Q: A histidine on a helix of the target, a bacterial RidA family protein, meets the CDR3 loop of a nanobody. How does the binder sit around it?

The target is: MRVQFGDTVLLLISGTASVGPNGESLHPGDLRRQARRTFDNIKALLHSEAADWHDVVRTTVYLADMRDYDAFNEVRNAFYREETLIPFPASTCVEARLCRPDLLVEIEAMAVIPANRRA

The starting binder, our first baseline, is: QVQLVESGGALVQPGGSLRLSCAASGFTSRARIRRWYRQAPGKEREWVAGMRIGNGITSYEDSVKGRFTISRDDARNTVYLQMNSLKPEDTAVYYCNVDSFGEYWGQGTQVTVSS

Structure prediction before any mutation:
Amino acid sequence: MRVQFGDTVLLLISGTASVGPNGESLHPGDLRRQARRTFDNIKALLHSEAADWHDVVRTTVYLADMRDYDAFNEVRNAFYREETLIPFPASTCVEARLCRPDLLVEIEAMAVIPANRRA
Amino acid sequence: QVQLVESGGALVQPGGSLRLSCAASGFTSRARIRRWYRQAPGKEREWVAGMRIGNGITSYEDSVKGRFTISRDDARNTVYLQMNSLKPEDTAVYYCNVDSFGEYWGQGTQVTVSS
């Protein structure tokens, strides 16, 4: 979702999970691979809007099981280092029952870009 | 067309130094992040270092921090990886990577640190 305010665009990224190009769940049972895929999927969505992770200002993370938080956070920190991401987006992480039983993590994001940004 | 060409890989003794180069063409004015990865035989490719072009902020994998330095020469559209205090575990094919709203990869250059 793209919302423009003057020279600024707000990008609202819907909850994204470990899914492939045909919408199939990927890496069932593997929180770490699901988390990495989810970050990569969000990156692809951002790229389609001439944005990247450095434009992201907030994430909300939904974990099926909060016992996975440390593993999730290790993957998140590694991904953010690969992106040379400074500062980190604001984040909230909560436990929630996800829409599919084989998905362990879902992330929604908010990004801010200038209206004249071109890919 | 996007092209990345790595160079500078060589055989070197432990404790030695090398500088790798990655020349880019076809999109350098739009590059946002330049990165180095490496892949040792039988292992998964791993991230080594990165630089955000707009502000020059760098990041490093823990095992290379303090020994490796990523730098750039904007006039030549080239990014470097200065590798000091090389160890046998640094032996790998080193790949450069560019993020320009899509990821692009070079062919790789072999670094061998032999005791």

A: All structures and outcomes here are computed, not measured, and numbering is sequential along each chain. That histidine, H47, contacts binder D99, F101 and G102. Salt bridges link the binder to target K43, D52, D55, R81 and E83.

Q: Binder I33 rests against target H54 and E83, while D99 bonds to target K43 and H47. Do I33->S and D99->L disrupt association?

A: Yes, severely, in the prediction. No reliable pose emerges, so neither edit can be singled out.

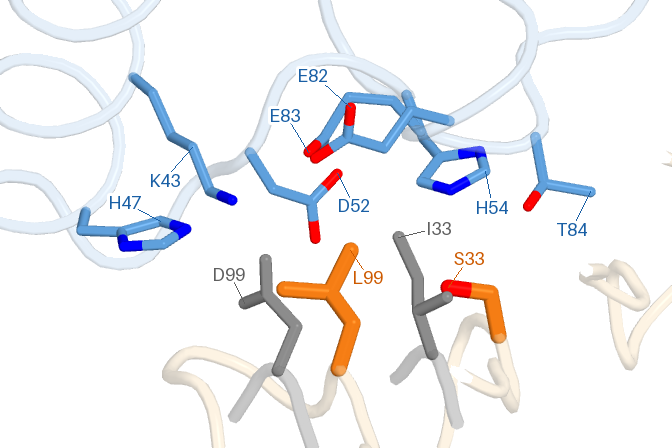
Binder I33->S and D99->L (old side chains gray, new orange) are shown with target K43, H47, H54 and E83 (blue). Each close-up shows one of several predicted models, with close polar atoms joined by dashes; the text counts only contacts that most of the models share.

Q: Binder R32 pairs with target D52 and D55, and F101 covers target H47, A50, A51 and A119. Is the R32->A, F101->Y candidate tighter or looser?

A: Looser, as modelled. Alanine makes no lasting contact, tyrosine keeps only H47 and A50, and binder D99 loses its hydrogen bond. The missing salt bridges probably contribute.

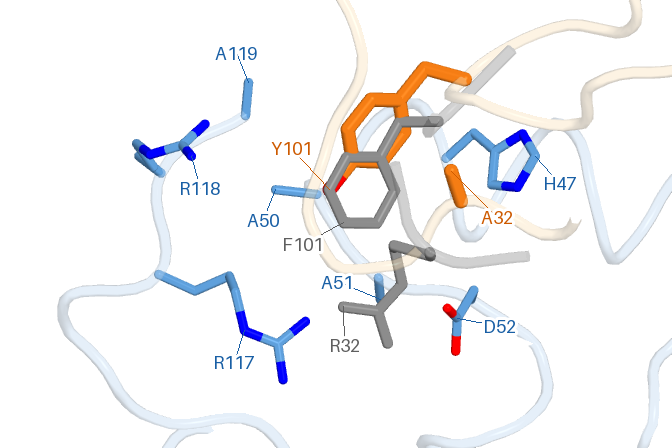
Binder R32->A and F101->Y appear with target H47, A50 and D52.

Q: Binder R52 contacts target D52, H54 and T84, and D99 holds target K43 and H47. Is binding worse or better with R52->N and D99->W?

A: Far worse, by prediction. The binder finds no dependable placement, perhaps because both edits remove paired charges.

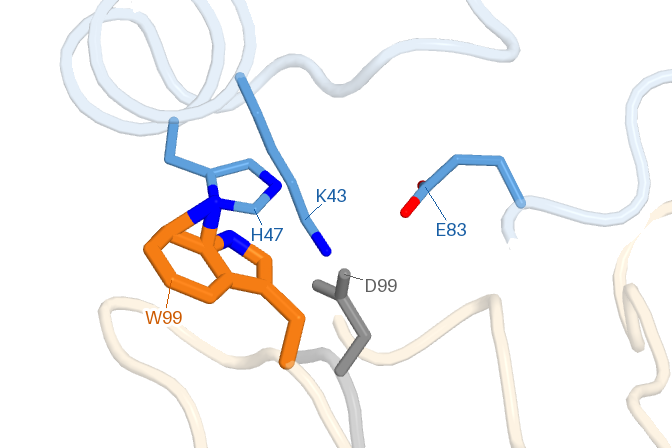
Binder D99->W appears with target K43, H47 and E83.

Q: Binder R30 grazes target A119, and R34 has no stable contact. Do R30->L and R34->M disrupt association?

A: No, predicted association improves, and this candidate becomes the baseline. Neither new residue steadily touches the target, so contacts don't explain the gain.

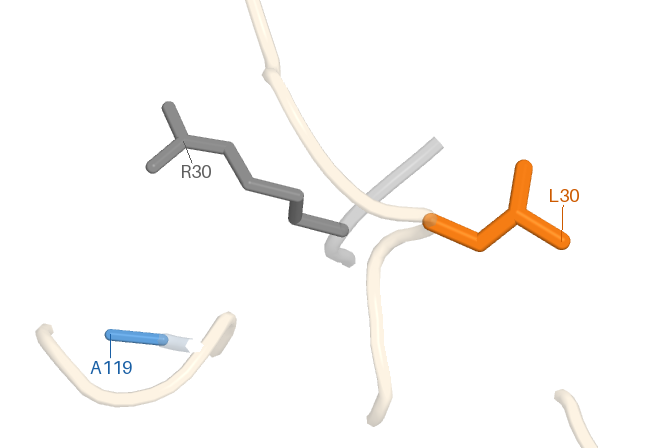
Binder R30->L appears with target A119.

Q: Binder F101 now lies against target A50, A51, R117 and A119, and E103 pairs with target K43. Is the F101->G, E103->D candidate tighter or looser?

A: Much looser, as computed. Aspartate keeps the salt bridge, but glycine only brushes target H47, suggesting that the ring's packing matters.

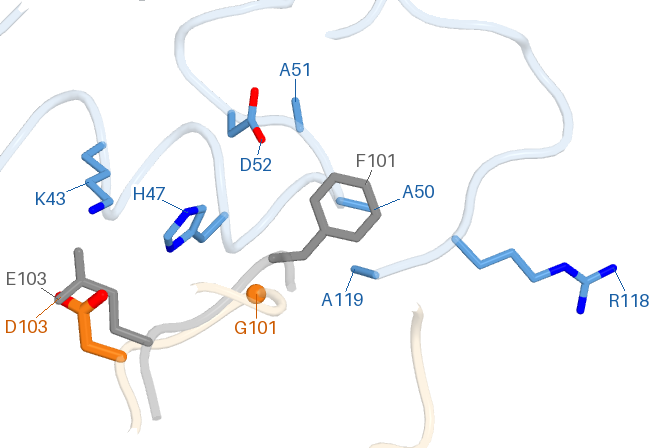
Binder F101->G and E103->D appear with target K43, H47 and A50.

Q: Binder I33 leans on target E83, while G54 and S100 lack steady contacts. Is binding worse or better with I33->L, G54->D and S100->A?

A: Better, by prediction, and all three enter the baseline. Leucine reaches target H54 and E83, while the other two still lack contacts. Binder Y37 gains packing against target E82, and I57 loses some against target T84. A snugger fit may help, but no edit is isolated.

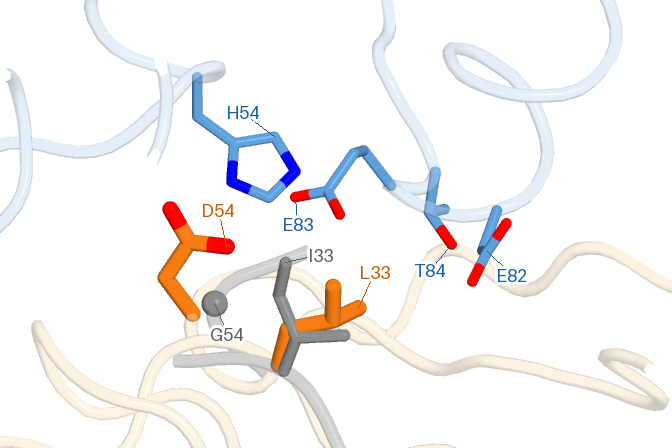
Binder I33->L and G54->D appear with target H54, E82 and E83.

Q: Binder R32 bridges target D52 and D55, I57 skims target T84 and I86, and S59 hydrogen-bonds to target T84 and the R81 backbone. Do R32->N, I57->T and S59->N disrupt association?

A: Yes, modelled association suffers greatly. Threonine packs closer, but both asparagines make only glancing contact. The lost salt bridges and hydrogen bonds probably outweigh that packing.

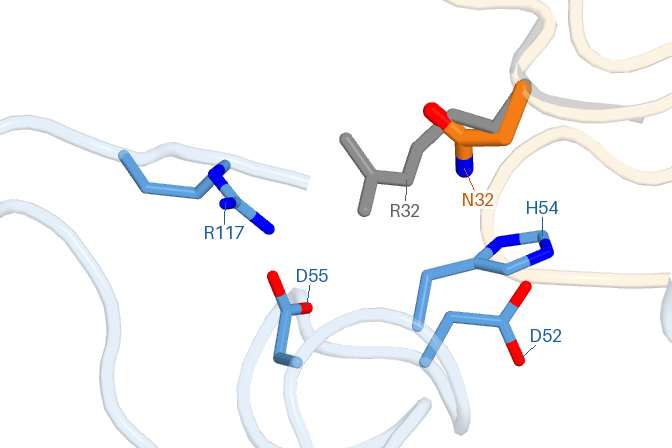
Binder R32->N appears with target D52 and D55.

Q: Binder L30 has no steady partner, S59 bonds to target R81 and T84, and E103 to target K43. Is the L30->F, S59->A, E103->Q candidate tighter or looser?

A: It is predicted to be looser. Phenylalanine finds no partner, alanine touches T84 without hydrogen bonds, and glutamine only grazes K43. Losing polar bonds is the likely cost.

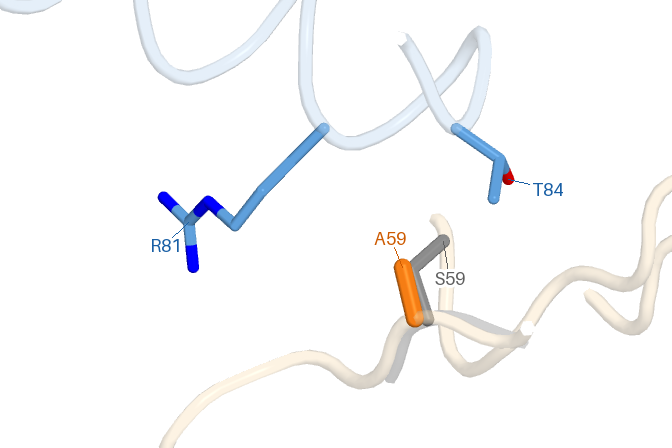
Binder S59->A appears with target R81 and T84.

Q: Binder G50 brushes target T84, and L30 remains unengaged. Is binding worse or better with L30->F and G50->P?

A: Much worse, as modelled. Phenylalanine adds no contact, and proline skims target R81, E82 and T84. Binder S59 loses both hydrogen bonds, possibly because proline distorts CDR2.

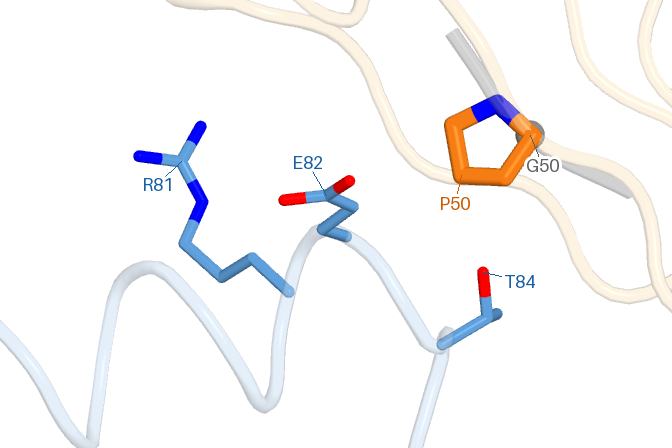
Binder G50->P appears with target R81, E82 and T84.

Q: Take those same positions plus binder F101, on the target's alanine patch of A50, A51 and A119. Do L30->Y, G50->A and F101->P disrupt association?

A: Yes, predicted association falls sharply. There is no trustworthy pose to explain why, though losing the ring may contribute.

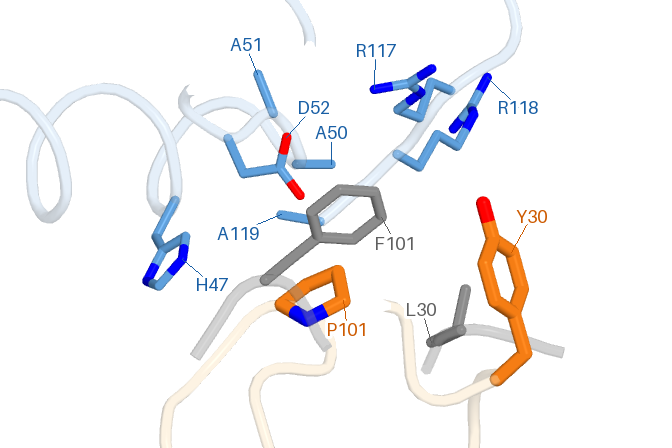
Binder L30->Y and F101->P appear with target A50, A51 and A119.

Q: Binder L33 sits against target H54 and E83, and F101 on the alanine patch. Is the L33->F, F101->I candidate tighter or looser?

A: Far looser, by prediction, with no reliable placement. Both edits remain hydrophobic, so shape may matter.

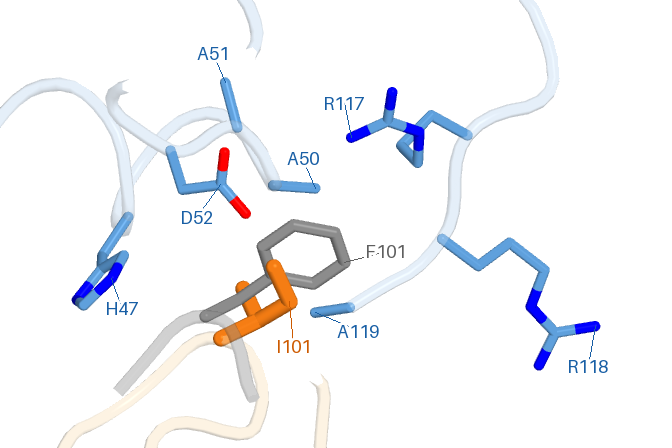
Binder F101->I appears with target A50, A51 and A119.

Q: Binder I57 skims target T84 and I86, and the G102 backbone hydrogen-bonds to target H47. Is binding worse or better with I57->V and G102->P?

A: Worse, as computed. Valine keeps the light contacts, but proline, lacking a backbone NH, loses H47. Binder D99 loses its H47 bond too, and R32 its bridge to target D55, suggesting a shifted loop.

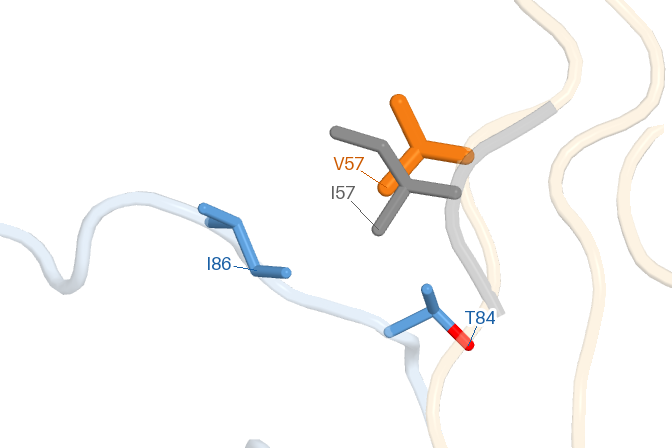
Binder I57->V appears with target T84 and I86.

Q: Binder R32 bonds to target D52 and D55, R35 to target E82 and E83, and S59 to target R81 and T84. Do R32->I, R35->D and S59->E disrupt association?

A: Yes, heavily, in the prediction. The pose changes: isoleucine meets target K43, A44 and H47, while aspartate and glutamate pair with target R37 and R33, respectively. The original acidic partners probably disfavor the more negative surface.

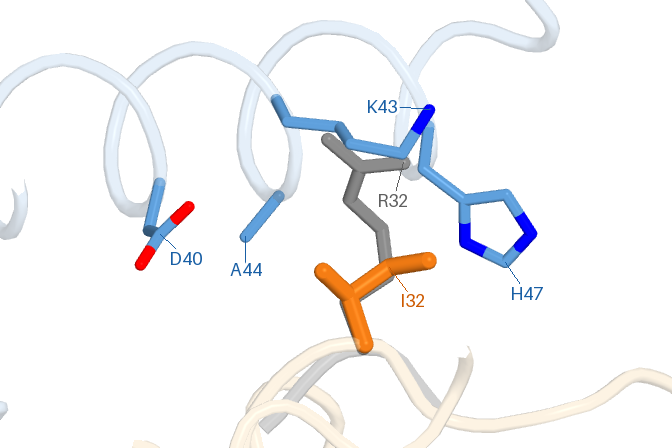
Binder R32->I appears with target K43, A44 and H47, with the old binder overlaid on the new pose.

Q: Binder M51 grazes target T84, and G102 bonds to target H47. Is the M51->I, G102->R candidate tighter or looser?

A: Tighter, as modelled, making it the baseline. Isoleucine still grazes T84, and arginine only brushes H47, without the hydrogen bond. These contacts leave the gain unexplained.

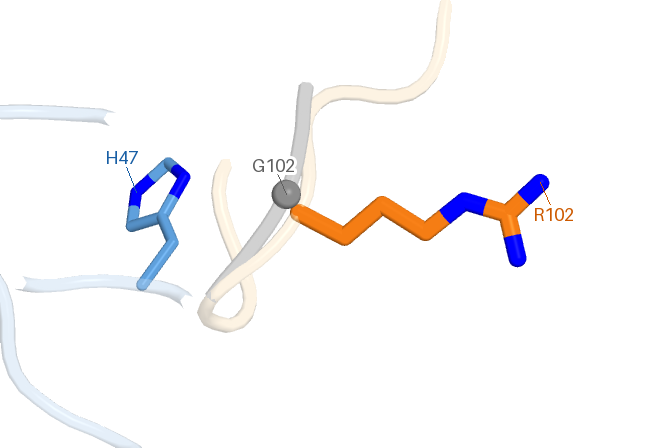
Binder G102->R appears with target H47.

Q: Binder I57 lightly touches target T84 and I86, and F101 covers the alanine patch. Is binding worse or better with I57->M and F101->P?

A: Predicted binding is far worse. Methionine packs against I86 and proline engages target H47, but that apparently cannot make up for leaving the patch.

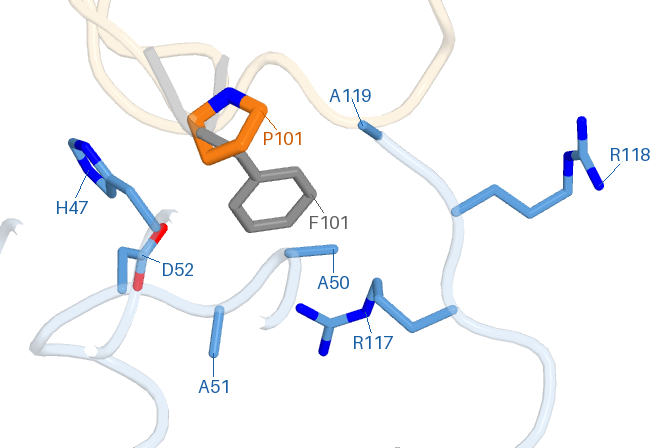
Binder F101->P appears with target H47, A50 and A119.

Q: Binder R32 pairs with target D52 and D55, while R52 hydrogen-bonds to target H54 and rests on T84. Do R32->K and R52->N disrupt association?

A: Yes, computed association drops steeply. Lysine forms neither salt bridge yet stays near positive target R117, and asparagine hardly reaches H54 or T84. Charge alone seems insufficient to hold those bridges.

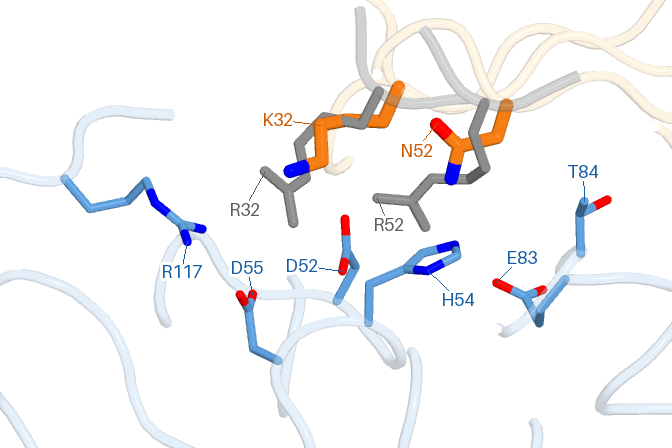
Binder R32->K and R52->N appear with target D52, H54 and D55.

Q: Binder F101 occupies the alanine patch, and R102 brushes target H47. Is the F101->W, R102->F candidate tighter or looser?

A: Much looser, by prediction. Tryptophan keeps the patch and adds target H47 and D52, but binder F102 has no steady contact and R32 loses target D55. The larger ring may crowd its neighbors, or losing R102 may be costly.

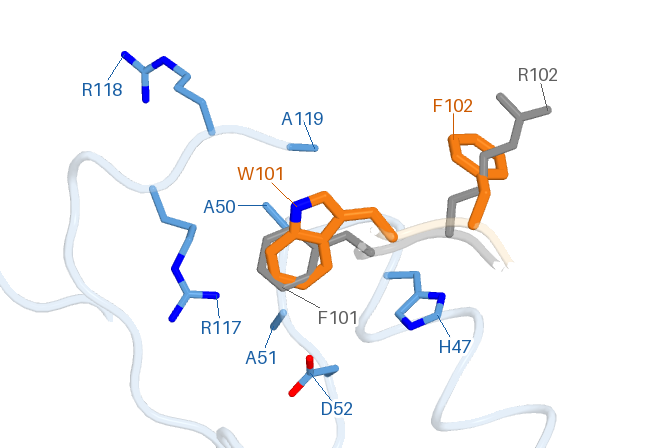
Binder F101->W and R102->F appear with target H47, A50 and D52.

Q: Which design is best overall?

A: The one carrying R30->L, I33->L, R34->M, M51->I, G54->D, S100->A and G102->R. It is predicted to bind far better than the start, with a confidently modelled interface.

Its sequence is: QVQLVESGGALVQPGGSLRLSCAASGFTSLARLMRWYRQAPGKEREWVAGIRIDNGITSYEDSVKGRFTISRDDARNTVYLQMNSLKPEDTAVYYCNVDAFREYWGQGTQVTVSS

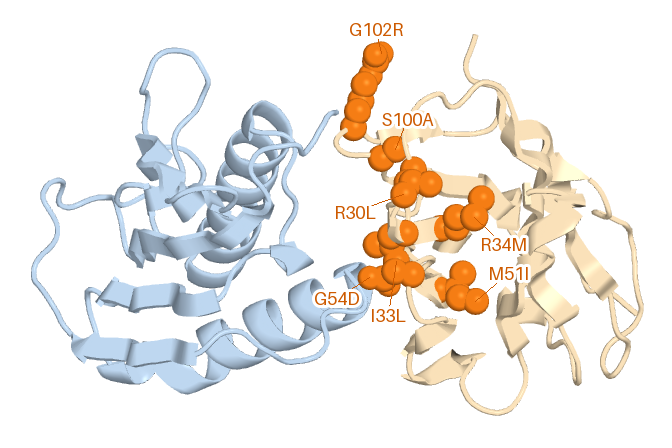
The whole complex shows the target in pale blue and the binder in pale orange, with changed side chains as orange spheres.

Q: What does this target want from a binder?

A: The predictions favor binder arginines at 32, facing target D52 and D55, at 35, facing E83, and at 52, against H54. They favor acids at 99 and 103 for target K43, serine at 59 for target R81 and T84, an aliphatic side chain at 33, and phenylalanine at 101 on the alanine patch. Framework Y37, W47 and D62 hold target R81 and E82, though no edit tests them.

Because edits come in groups, these individual preferences are inferences. The predicted gains come with changes around the edges or conservative swaps that leave the core intact. The predictions favor avoiding lost or reversed paired charges, prolines at binder 50, 101 and 102, and replacements for F101, even ones that add contacts.